# Fitting an antibody Fv to a spider PUB domain-containing protein

Target, a PUB domain-containing protein from Araneidae: MLDKQSLCRYMGDLISGNDSKVSRTAIETLLTIHRNILYNEKDVHFRAINPDNPNFNEKVWSVVPARMFMKKCGWVPAHNRIFFNSDEALVDIIEILLQYR

Starting Fv: VH: EVQLVESGGGVVQPGRSLRLSCAASGFTFSDDDRHWVRQAPGRGLEWVAVIIVDGNEKHYVDSVKGRFTISRDNSKNTLYLQMNSLRAEDTAVYFCASRSKRKSRLRDYWGQGTLVTVSS VL: DIQMTQSPSSLSASVGDRVTITCRASQSVKSSLNWYQQKPGKAPNLLIFAYELPMSGVPSRFSGSGSGTEFTLTISSLQPEDFAAYYCLQSFQFPYTFGQGTRLEIK

Folding the sequences together gives this model.
């Protein structure tokens, strides 16, 4: 079950705890990630991310509230990647991100 | 093929009752929020009522509160609207709709509507 | 209750025109804004949810934008099949409320 209250709290923390360029970049990157899953349902490559990828790490993973948001969304680690398979939550996740854009 | 089919509309006098049904086929909507939406002839859409899948939570537009009752029978995949104390302003085509955000994409299905005419 | 006000109420345009329809909420509906198309004698058809997310199969000429209280539906190049009524719907809180509708007619 998706914990929407915690997700909204992490978005609030992201915005209040960072300058606007950092928080806006994180939110737009999170939107891109989850929209890619939504509109590419059968392409499993969109469901796996290497958190050490420099672009992703800089924009999202090193930004604590954004990382906590992804973990609470259901991104789980396996080996050197994180994976998303919580399809029932996907639309709600995107709607929350759009609220804070 | 997914279908929602409304039935039970007709011409009735003010103060009378009607019960609308919405039968679903081709898919089971037990996880969906189920809605009634109406449209008076030549007018816009008006949301009427919902029954939430996560319990017996029901909501109504103010103009029908106390007169209309929404219900569902998941074993028959059927939605109902009991309309009591009907008024002329209740005259409309009544659509049923099913919505869910619980899958990888939004589901939004509508029936084709049933006409209710309330006139003396 | 949240009031939804659409503008314009009716619009005439030519094939190929860019068309914009606006919906204003009396209070924030956050991202819970939906756009419906309804052709005469038919049920409404959801085009856009969460103010900018297209439904599967919706042509790319349809786009949504906005935030909180003010939202727009844009048709970038109007086609003959786009003649319809258009409604916004807030699904943020009950009772859900539609805008009064916009009738789009081709010249």
């Amino acid at each position: 079950m998706l914990d929407k209250q915690s997700l909204c709290r992490y978005m609030g923390d992201l915005i209040s705890g960072n300058d606007s360029k950092v928080s806006r970049t994180a939110i737009e990157t999170l939107l891109t990630i989850h929209r890619n899953i939504l509109y590419n349902e059968k392409d499993v490559h969109f469901r796996a991310i290497n958190p050490d990828n420099p672009n992703f790490n800089e924009k999202v993973w090193s930004v604590v509230p954004a990382r906590m948001f992804m973990k609470k969304c259901g991104w789980v680690p396996a080996h050197n990647r994180i994976f998303f398979n919580s399809d029932e939550a996907l639309v709600d996740i995107i709607e929350i991100l759009l609220q804070y854009r | 093929e997914v279908q929602l089919v409304e039935s039970g509309g007709g011409v009735v006098q003010p103060g009378r009752s009607l019960r609308l049904s919405c039968a679903a086929s081709g898919f089971t909507f037990s996880d969906d929020d189920r809605h009634w939406v109406r449209q008076a002839p030549g007018r816009g859409l008006e949301w009427v009522a919902v029954i939430i899948v996560d319990g017996n939570e029901k909501h109504y537009v103010d103009s029908v509160k106390g007169r209309f009752t929404i219900s569902r029978d998941n074993s028959k995949n059927t939605l109902y609207l009991q309309m009591n104390s009907l008024r002329a302003e209740d005259t409309a085509v009544y659509f049923c709709a099913s919505r869910s955000k619980r899958k990888s994409r939004l589901r939004d299905y509508w029936g084709q509507g049933t006409l209710v005419t309330v006139s003396s | 209750d949240i009031q939804m006000t659409q503008s314009p109420s009716s619009l005439s345009a030519s094939v190929g025109d860019r068309v914009t329809i606006t919906c204003r909420a009396s209070q924030s509906v956050k991202s819970s804004l939906n756009w419906y198309q309804q052709k005469p004698g038919k049920a409404p058809n959801l085009l856009i949810f969460a103010y900018e997310l297209p439904m599967s199969g919706v042509p790319s000429r349809f786009s949504g934008s906005g935030s909180g209280t003010e939202f727009t539906l844009t048709i970038s190049s109007l086609q003959p099949e786009d003649f319809a009524a258009y409604y916004c719907l807030q699904s943020f809180q009950f009772p859900y409320t539609f805008g009064q509708g916009t009738r789009l007619e081709i010249k």

Numbering is sequential along each chain. Binder residues are marked VH or VL, and all others belong to the target. Structures and binding effects alike are computed, not measured.

The site is mostly helical. It combines acidic residues (E41, D87, E88, D92, E95), hydrophobic ones (L38, Y39, L90, V91, I94, L98) and basic ones (K4, R35, R101). At the start, CDR-H3 faces the acids, CDR-L1 lies by E95 and Q99, and CDR-L2 spans the surface from Y39 to L98.

## The helix bearing D92, E95 and L98

Step 1 makes VH R102K and VL Y51P. VH R102 only grazes E88, while VL Y51 rests against L98. Is this variant predicted to be the better binder?

Result: No, it is predicted to be far worse, and the starting design stays. No reliable complex emerges. Proline removes the ring that covers L98 and may distort CDR-L2, making it a likelier culprit than the conservative lysine.

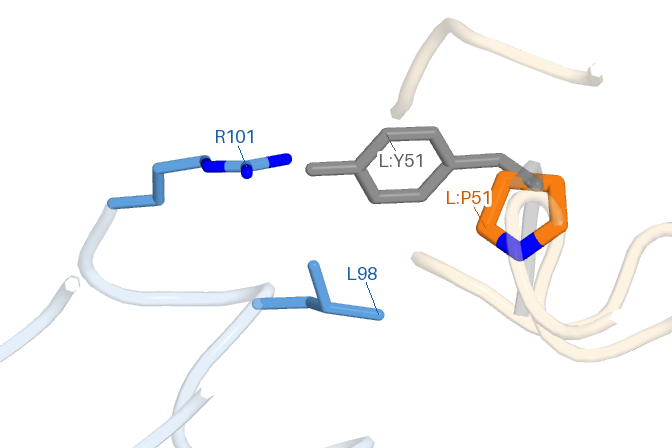
VL Y51P near target L98 and R101, with the old side chain gray, the new one orange and target residues blue. These views use one predicted model apiece and draw its polar contacts as dashes; the discussion ignores those that don't recur across predictions.

Step 2 makes VL S31A and VL S32K in CDR-L1. VL S31 hydrogen-bonds to the E95 backbone and touches L98, while VL S32 has no lasting contact. Is the pair a predicted help, a hindrance or neither?

Result: A predicted help, and this becomes the best design so far. Both new residues lie against E95, and VL K32 forms a salt bridge with it. That charge pairing plausibly outweighs the lost hydrogen bond.

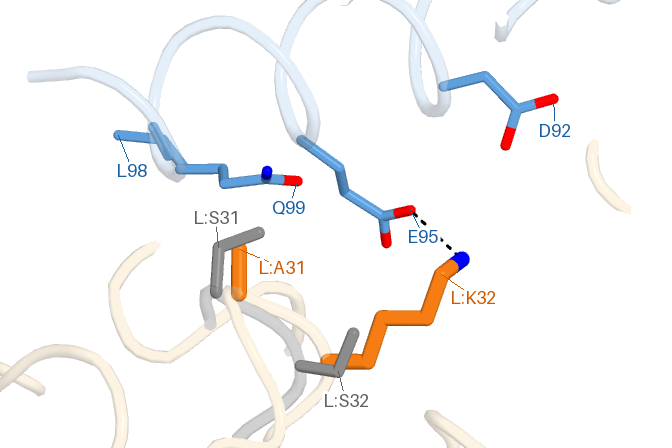
VL S31A and VL S32K beside target D92, E95, L98 and Q99.

Step 3 makes VH S104Y and VL K32R. VH S104 sits against D87, and VL K32 both touches and salt-bridges E95. Is predicted affinity better than in the best design so far?

Result: No, predicted affinity is poorer, so both are dropped. VH Y104 hydrogen-bonds to R47 and contacts D87 and L90. VL R32 bridges D92 and E95 but approaches the positive K4. Repulsion there, or the cost of fitting a bulky ring, may outweigh the added contacts.

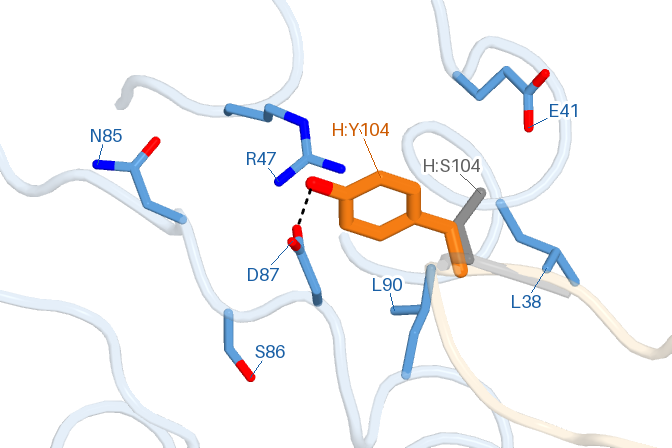
VH S104Y among target E41, R47, D87 and L90.

Step 4 makes VH K101R and VL L53W. VH K101 touches V91 and bridges D92 and E95, close to the like-charged K4. VL L53 nestles against R35 and I94. Is the pair predicted to be favourable or unfavourable?

Result: Strongly unfavourable in the prediction, and neither is kept. The binder cannot be placed with confidence. Tryptophan may be too large for the leucine's space, though its effect is not isolated.

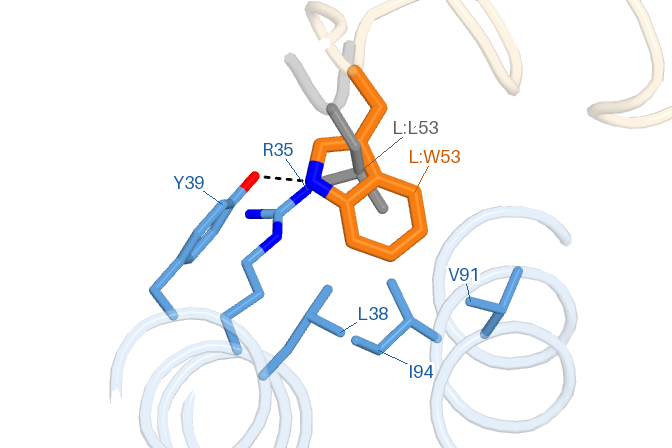
VL L53W with target R35, L38, Y39 and I94.

Step 5 makes VH K101Q and VH L106N. The first replaces the lysine bridging D92 and E95, and the second a leucine that brushes V91. Does predicted binding retain, exceed or fall short of its current level?

Result: It roughly retains it, so the best design so far stands. VH Q101 only skims E88, VH N106 still brushes V91, and VH S104 gains contact with L90. The lost salt bridges seem dispensable here, perhaps because repulsion from K4 disappears with them.

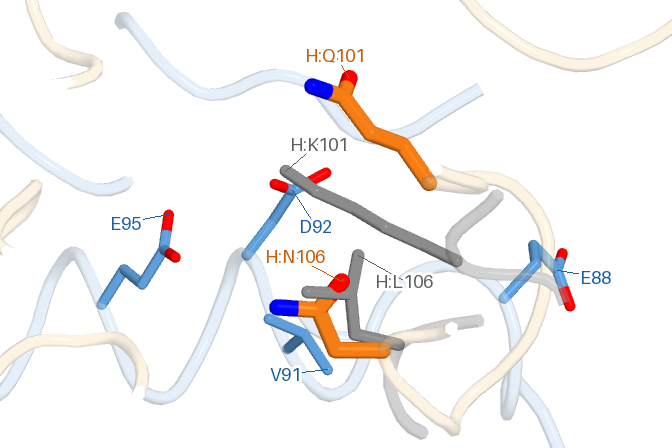
VH K101Q and VH L106N near target E88, V91, D92 and E95.

Step 6 makes VL F49R and VL Y51Q. These replace aromatic rings lying on V91 and L98 respectively, the first from the framework. Do they reduce predicted affinity?

Result: Yes, predicted affinity falls steeply, and both are discarded. The new side chains reach the same partners and VL A31 gains L98, but VH K101 loses V91 and its salt bridges. Polar side chains probably cover this hydrophobic surface less well than rings do.

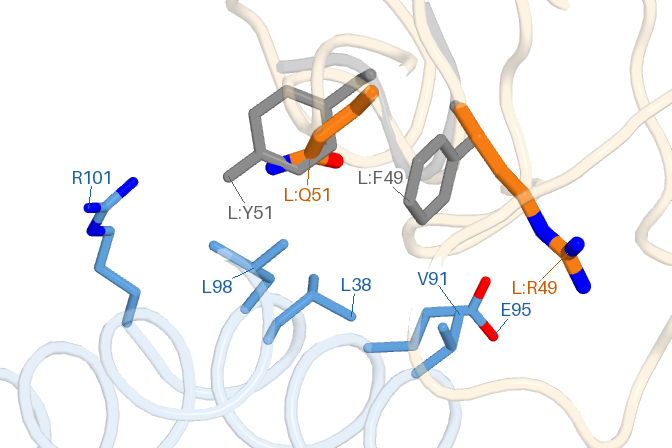
VL F49R and VL Y51Q with target V91, E95 and L98.

## Y39 and the helix around Q99

Step 7 makes VH D108E and VL P54L. VH D108 has no stable target contact. VL P54 lies against Y39 and hydrogen-bonds to it through the backbone. Is this variant predicted to bind better?

Result: No, it is predicted to be far worse and is set aside. VL L54 keeps the hydrogen bond but loses the packing on Y39, and VH K101 loses its E95 bridge. New contacts from VL A31 to L98 and Q99, and from VL L53 to L38, do not compensate. Proline may both fit Y39 and brace the loop.

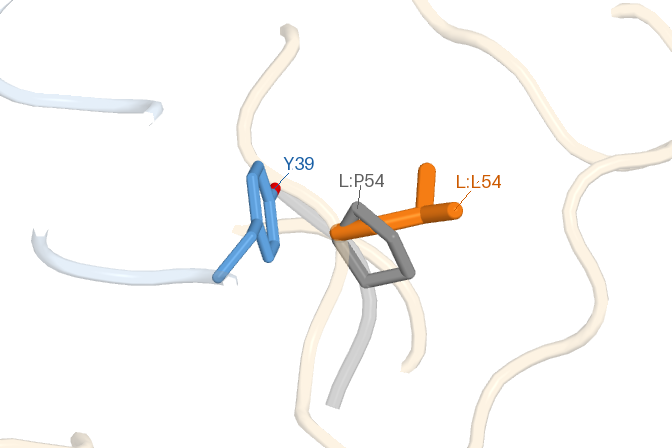
VL P54L beside target Y39.

Step 8 makes VH F29L, VH K101R and VL K30A. VH F29, in CDR-H1, has no steady partner on the target, VH K101 touches V91 and bridges D92 and E95, and VL K30 leans on Q99. What is the predicted verdict: help, hindrance or neither?

Result: A predicted help, and all three are carried forward. VH R101 keeps the bridges without the V91 contact, and VL A30 still meets Q99. These contacts do not explain the gain. Arginine is evidently tolerated, however, which points to VL L53W as the trouble in step 4.

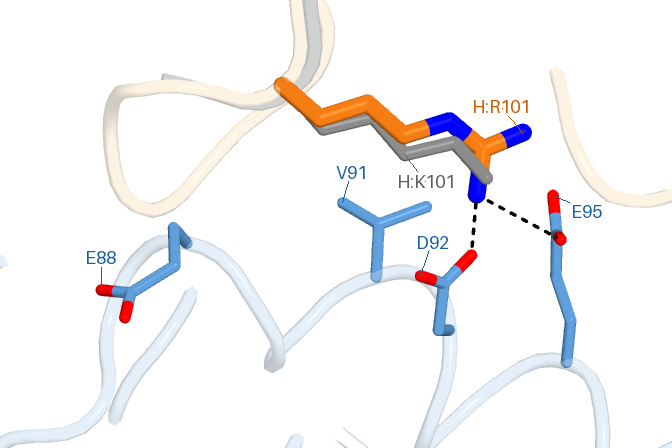
VH K101R facing target E88, V91, D92 and E95.

Step 9 makes VL A31M and VL P54I. VL A31 touches E95, and VL P54 holds Y39 by packing and a backbone hydrogen bond. Does the pair improve predicted affinity?

Result: No, predicted affinity is much poorer, and neither stays. There is no dependable pose to inspect. Losing the proline again is a plausible cause, although methionine could also crowd the helix.

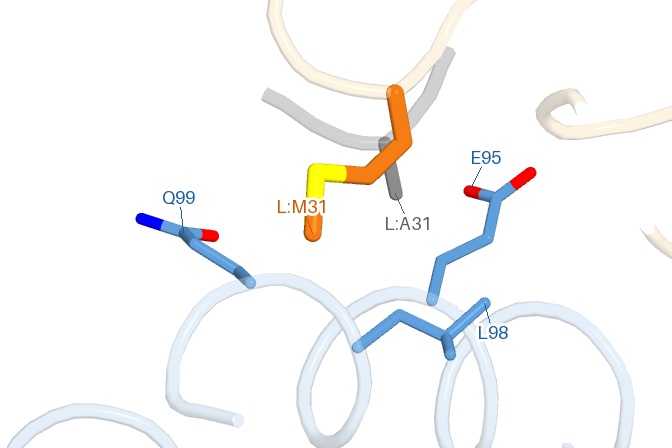
VL A31M near target E95, L98 and Q99.

## CDR-H3 and the acidic surface

Step 10 makes VH R101P and VL A30K. VH R101 bridges D92 and E95, and VL A30 contacts Q99. Is the expected effect on binding favourable or unfavourable?

Result: It is predicted to be unfavourable, so both are dropped. VH P101 merely grazes E88, VH R102 settles against E88, VL K30 keeps Q99, and VL A31 loses E95. Since step 5 gives up the same bridges with little net effect, proline's backbone constraint or the restored VL lysine may be responsible.

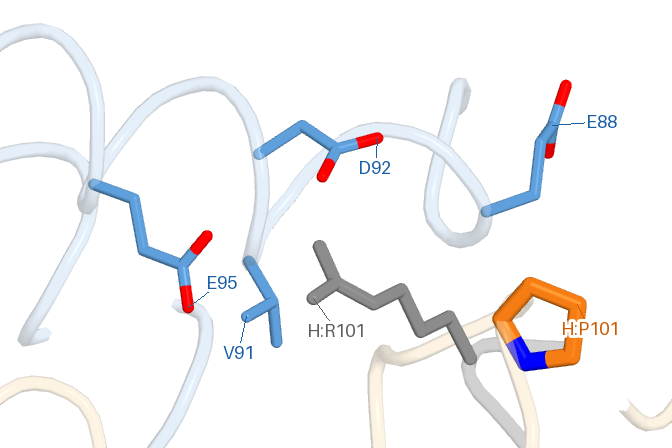
VH R101P with target E88, V91, D92 and E95.

Step 11 makes VH D32Y and VH S104G. VH D32, in CDR-H1, makes no persistent contact, and VH S104 rests on D87. Does modelled binding match, exceed or fall short of the best design so far?

Result: It exceeds it, and both substitutions are kept. VH G104 forms a backbone-to-backbone hydrogen bond with D87, perhaps because glycine lets the loop approach more closely. VH Y32 finds no steady partner, but an indirect contribution remains possible.

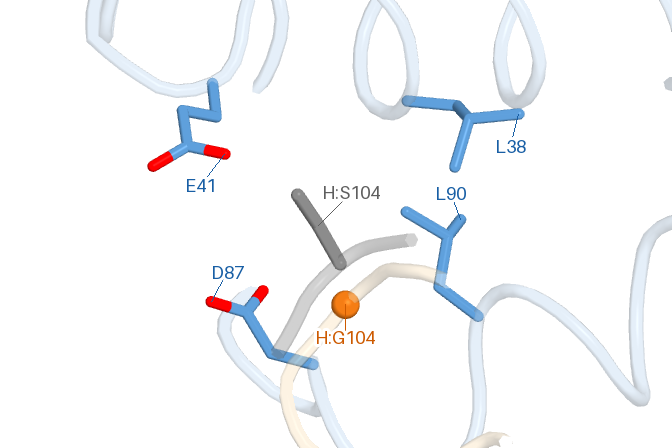
VH S104G near target L38, E41, D87 and L90.

Step 12 makes VH R105F and VL A30L. By now VH R105 only brushes L38, E41 and V91, while VL A30 touches Q99. Does the pair lower expected affinity?

Result: Yes, expected affinity decreases, and the pair is discarded. VH F105 presses against L38, E41, D87 and L90, and VH R107 gains a bridge to E41. VL L30 keeps Q99, while VL A31 loses a contact with L98. A nonpolar ring may shield the two acids from water without pairing their charges.

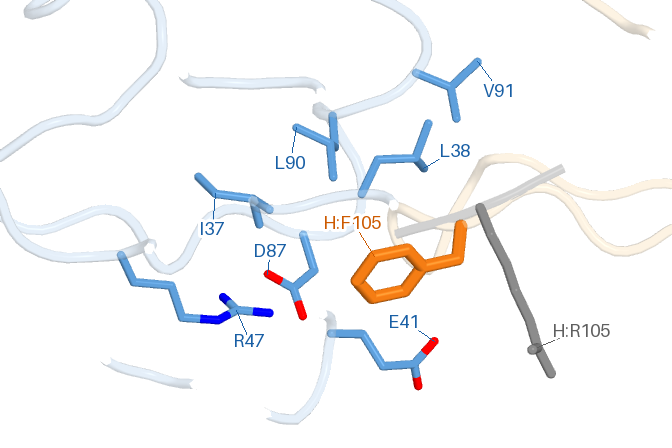
VH R105F among target L38, E41, D87 and L90.

Step 13 makes VH K103S and VL A50Q. VH K103 lightly touches D87 and E88, and VL A50, in CDR-L2, sits against E95. Is this variant predicted to be the stronger binder?

Result: No, it is predicted to be far weaker and is not kept. Without a credible pose, the cause is uncertain. Glutamine may not fit the alanine's space, or the lysine may supply useful attraction to the nearby acids.

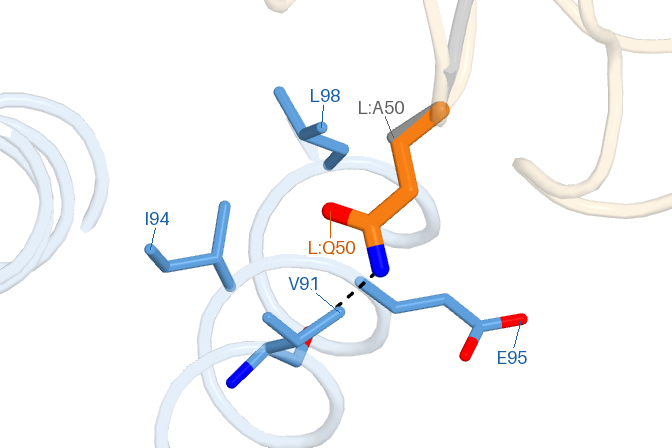
VL A50Q beside target V91, I94, E95 and L98.

Step 14 makes VH R101K and VH R105K. VH R101 now touches V91 as well as bridging D92 and E95, while VH R105 skims L38, E41 and V91. Are the lysines predicted to help, hinder or do neither?

Result: They are predicted to help, and both are carried forward. VH K105 forms a salt bridge with E41, VH K101 keeps the arginine's partners despite nearing K4, and VL K32 gains packing on E95. The E41 bridge is the likeliest benefit, though the two substitutions are not separated.

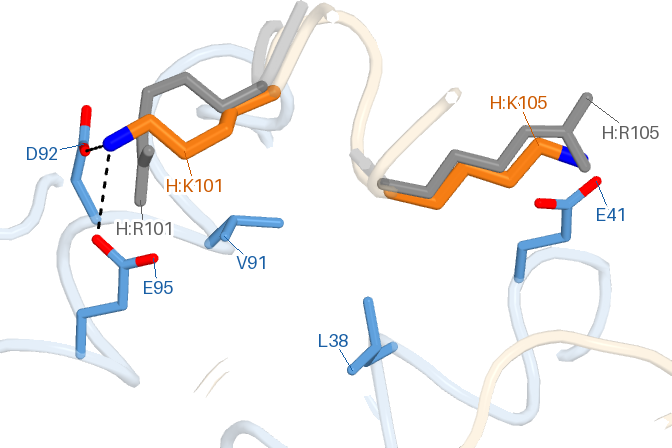
VH R101K and VH R105K with target E41, V91, D92 and E95.

## The loops over D87, E95 and R35

Step 15 makes VH G104V and VL K32S. VH G104 hydrogen-bonds to the D87 backbone, and VL K32 lies along E95 in a salt bridge. Does the pair give better computed affinity?

Result: No, computed affinity is far poorer, and both are rejected. No convincing complex forms. Serine cannot supply the charge pair, and branched valine may obstruct the close approach to D87.

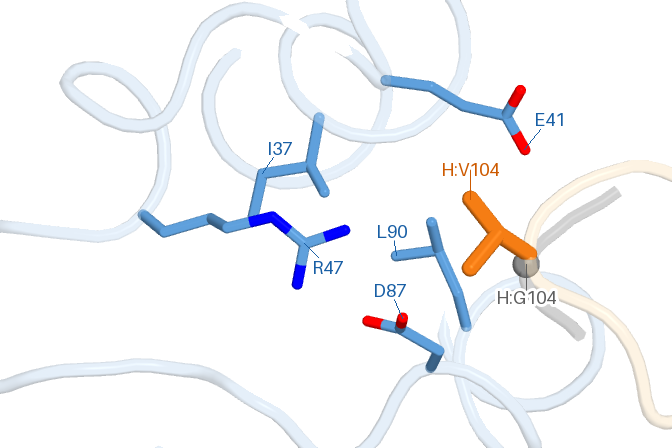
VH G104V near target E41, R47, D87 and L90.

Step 16 makes VH D33Y, VL K32S and VL P54L. VH D33, in CDR-H1, has no regular target contact, VL K32 pairs with E95, and VL P54 engages Y39. Is the combination predicted to favour or disfavour binding?

Result: It is predicted to disfavour binding strongly, and none is retained. The pose is again unresolved. Both VL substitutions also appear in earlier steep losses, consistent with E95 and Y39 mattering, but neither is tested alone.

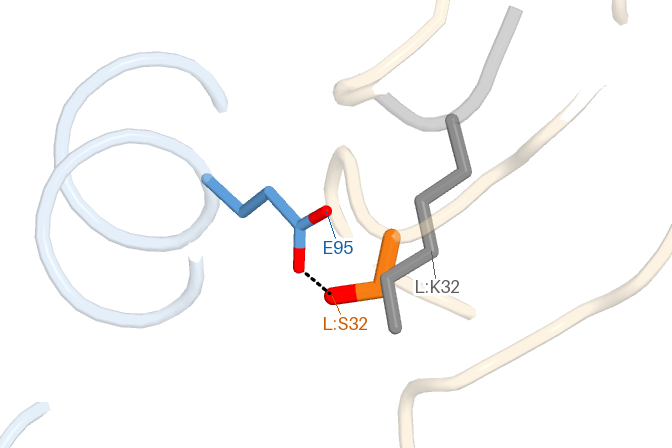
VL K32S beside target E95.

Step 17 makes VH R102W and VL L53F. VH R102 grazes E88, and VL L53 lies against R35 and L98. Does predicted binding hold, exceed or fall short of its current level?

Result: It falls far short, and both are dropped. VH W102 makes no lasting contact. VL F53 adds L38, Y39 and I94 to the leucine's partners, but VL E52 loses L98 and VL P54 loses its packing on Y39. The larger ring seems to gain contacts by displacing its neighbours.

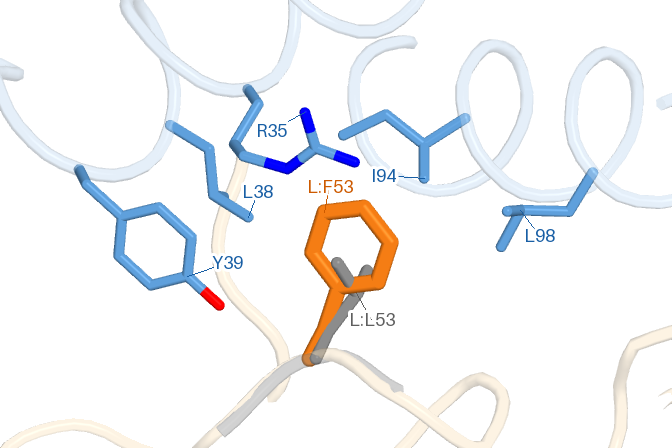
VL L53F among target R35, L38, Y39, I94 and L98.

## The whole interface

The overall best comes from step 14: VH: EVQLVESGGGVVQPGRSLRLSCAASGFTLSDYDRHWVRQAPGRGLEWVAVIIVDGNEKHYVDSVKGRFTISRDNSKNTLYLQMNSLRAEDTAVYFCASRSKRKGKLRDYWGQGTLVTVSS VL: DIQMTQSPSSLSASVGDRVTITCRASQSVAAKLNWYQQKPGKAPNLLIFAYELPMSGVPSRFSGSGSGTEFTLTISSLQPEDFAAYYCLQSFQFPYTFGQGTRLEIK

It carries VH F29L, VH D32Y, VH S104G, VH R105K, VL K30A, VL S31A and VL S32K. It is predicted to bind far better than the start, with a confidently modelled interface.

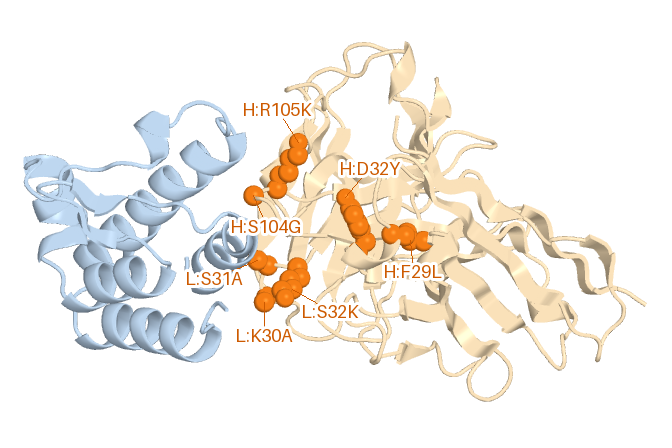
The final complex, with the target pale blue, the binder pale orange and side chains that differ from the start as orange spheres.

The predictions favour positive side chains facing this target's acids: VL K32 at E95, VH K105 at E41, and lysine or arginine at VH 101 for D92 and E95, although glutamine appears tolerable there. They favour small residues where the loops come close: VH G104 at the D87 backbone, and VL A30, VL A31 and VL A50 along the helix.

On the hydrophobic surface, they favour keeping aromatic VL F49 on V91 and VL Y51 on L98, moderately sized VL L53 by R35 and L98, and VL P54 on Y39. VL E52 bridges target R35 and R101, but is never varied.

The predictions argue against aromatic bulk at VL 53, VH 104 or VH 105, polar replacements for the VL rings, new prolines at VL 51 or VH 101, and losing VL P54 or VL K32. Because substitutions always come in groups, each preference is an inference. Added contacts alone do not ensure better predicted binding, as a side chain must also suit its partners and leave its neighbours room.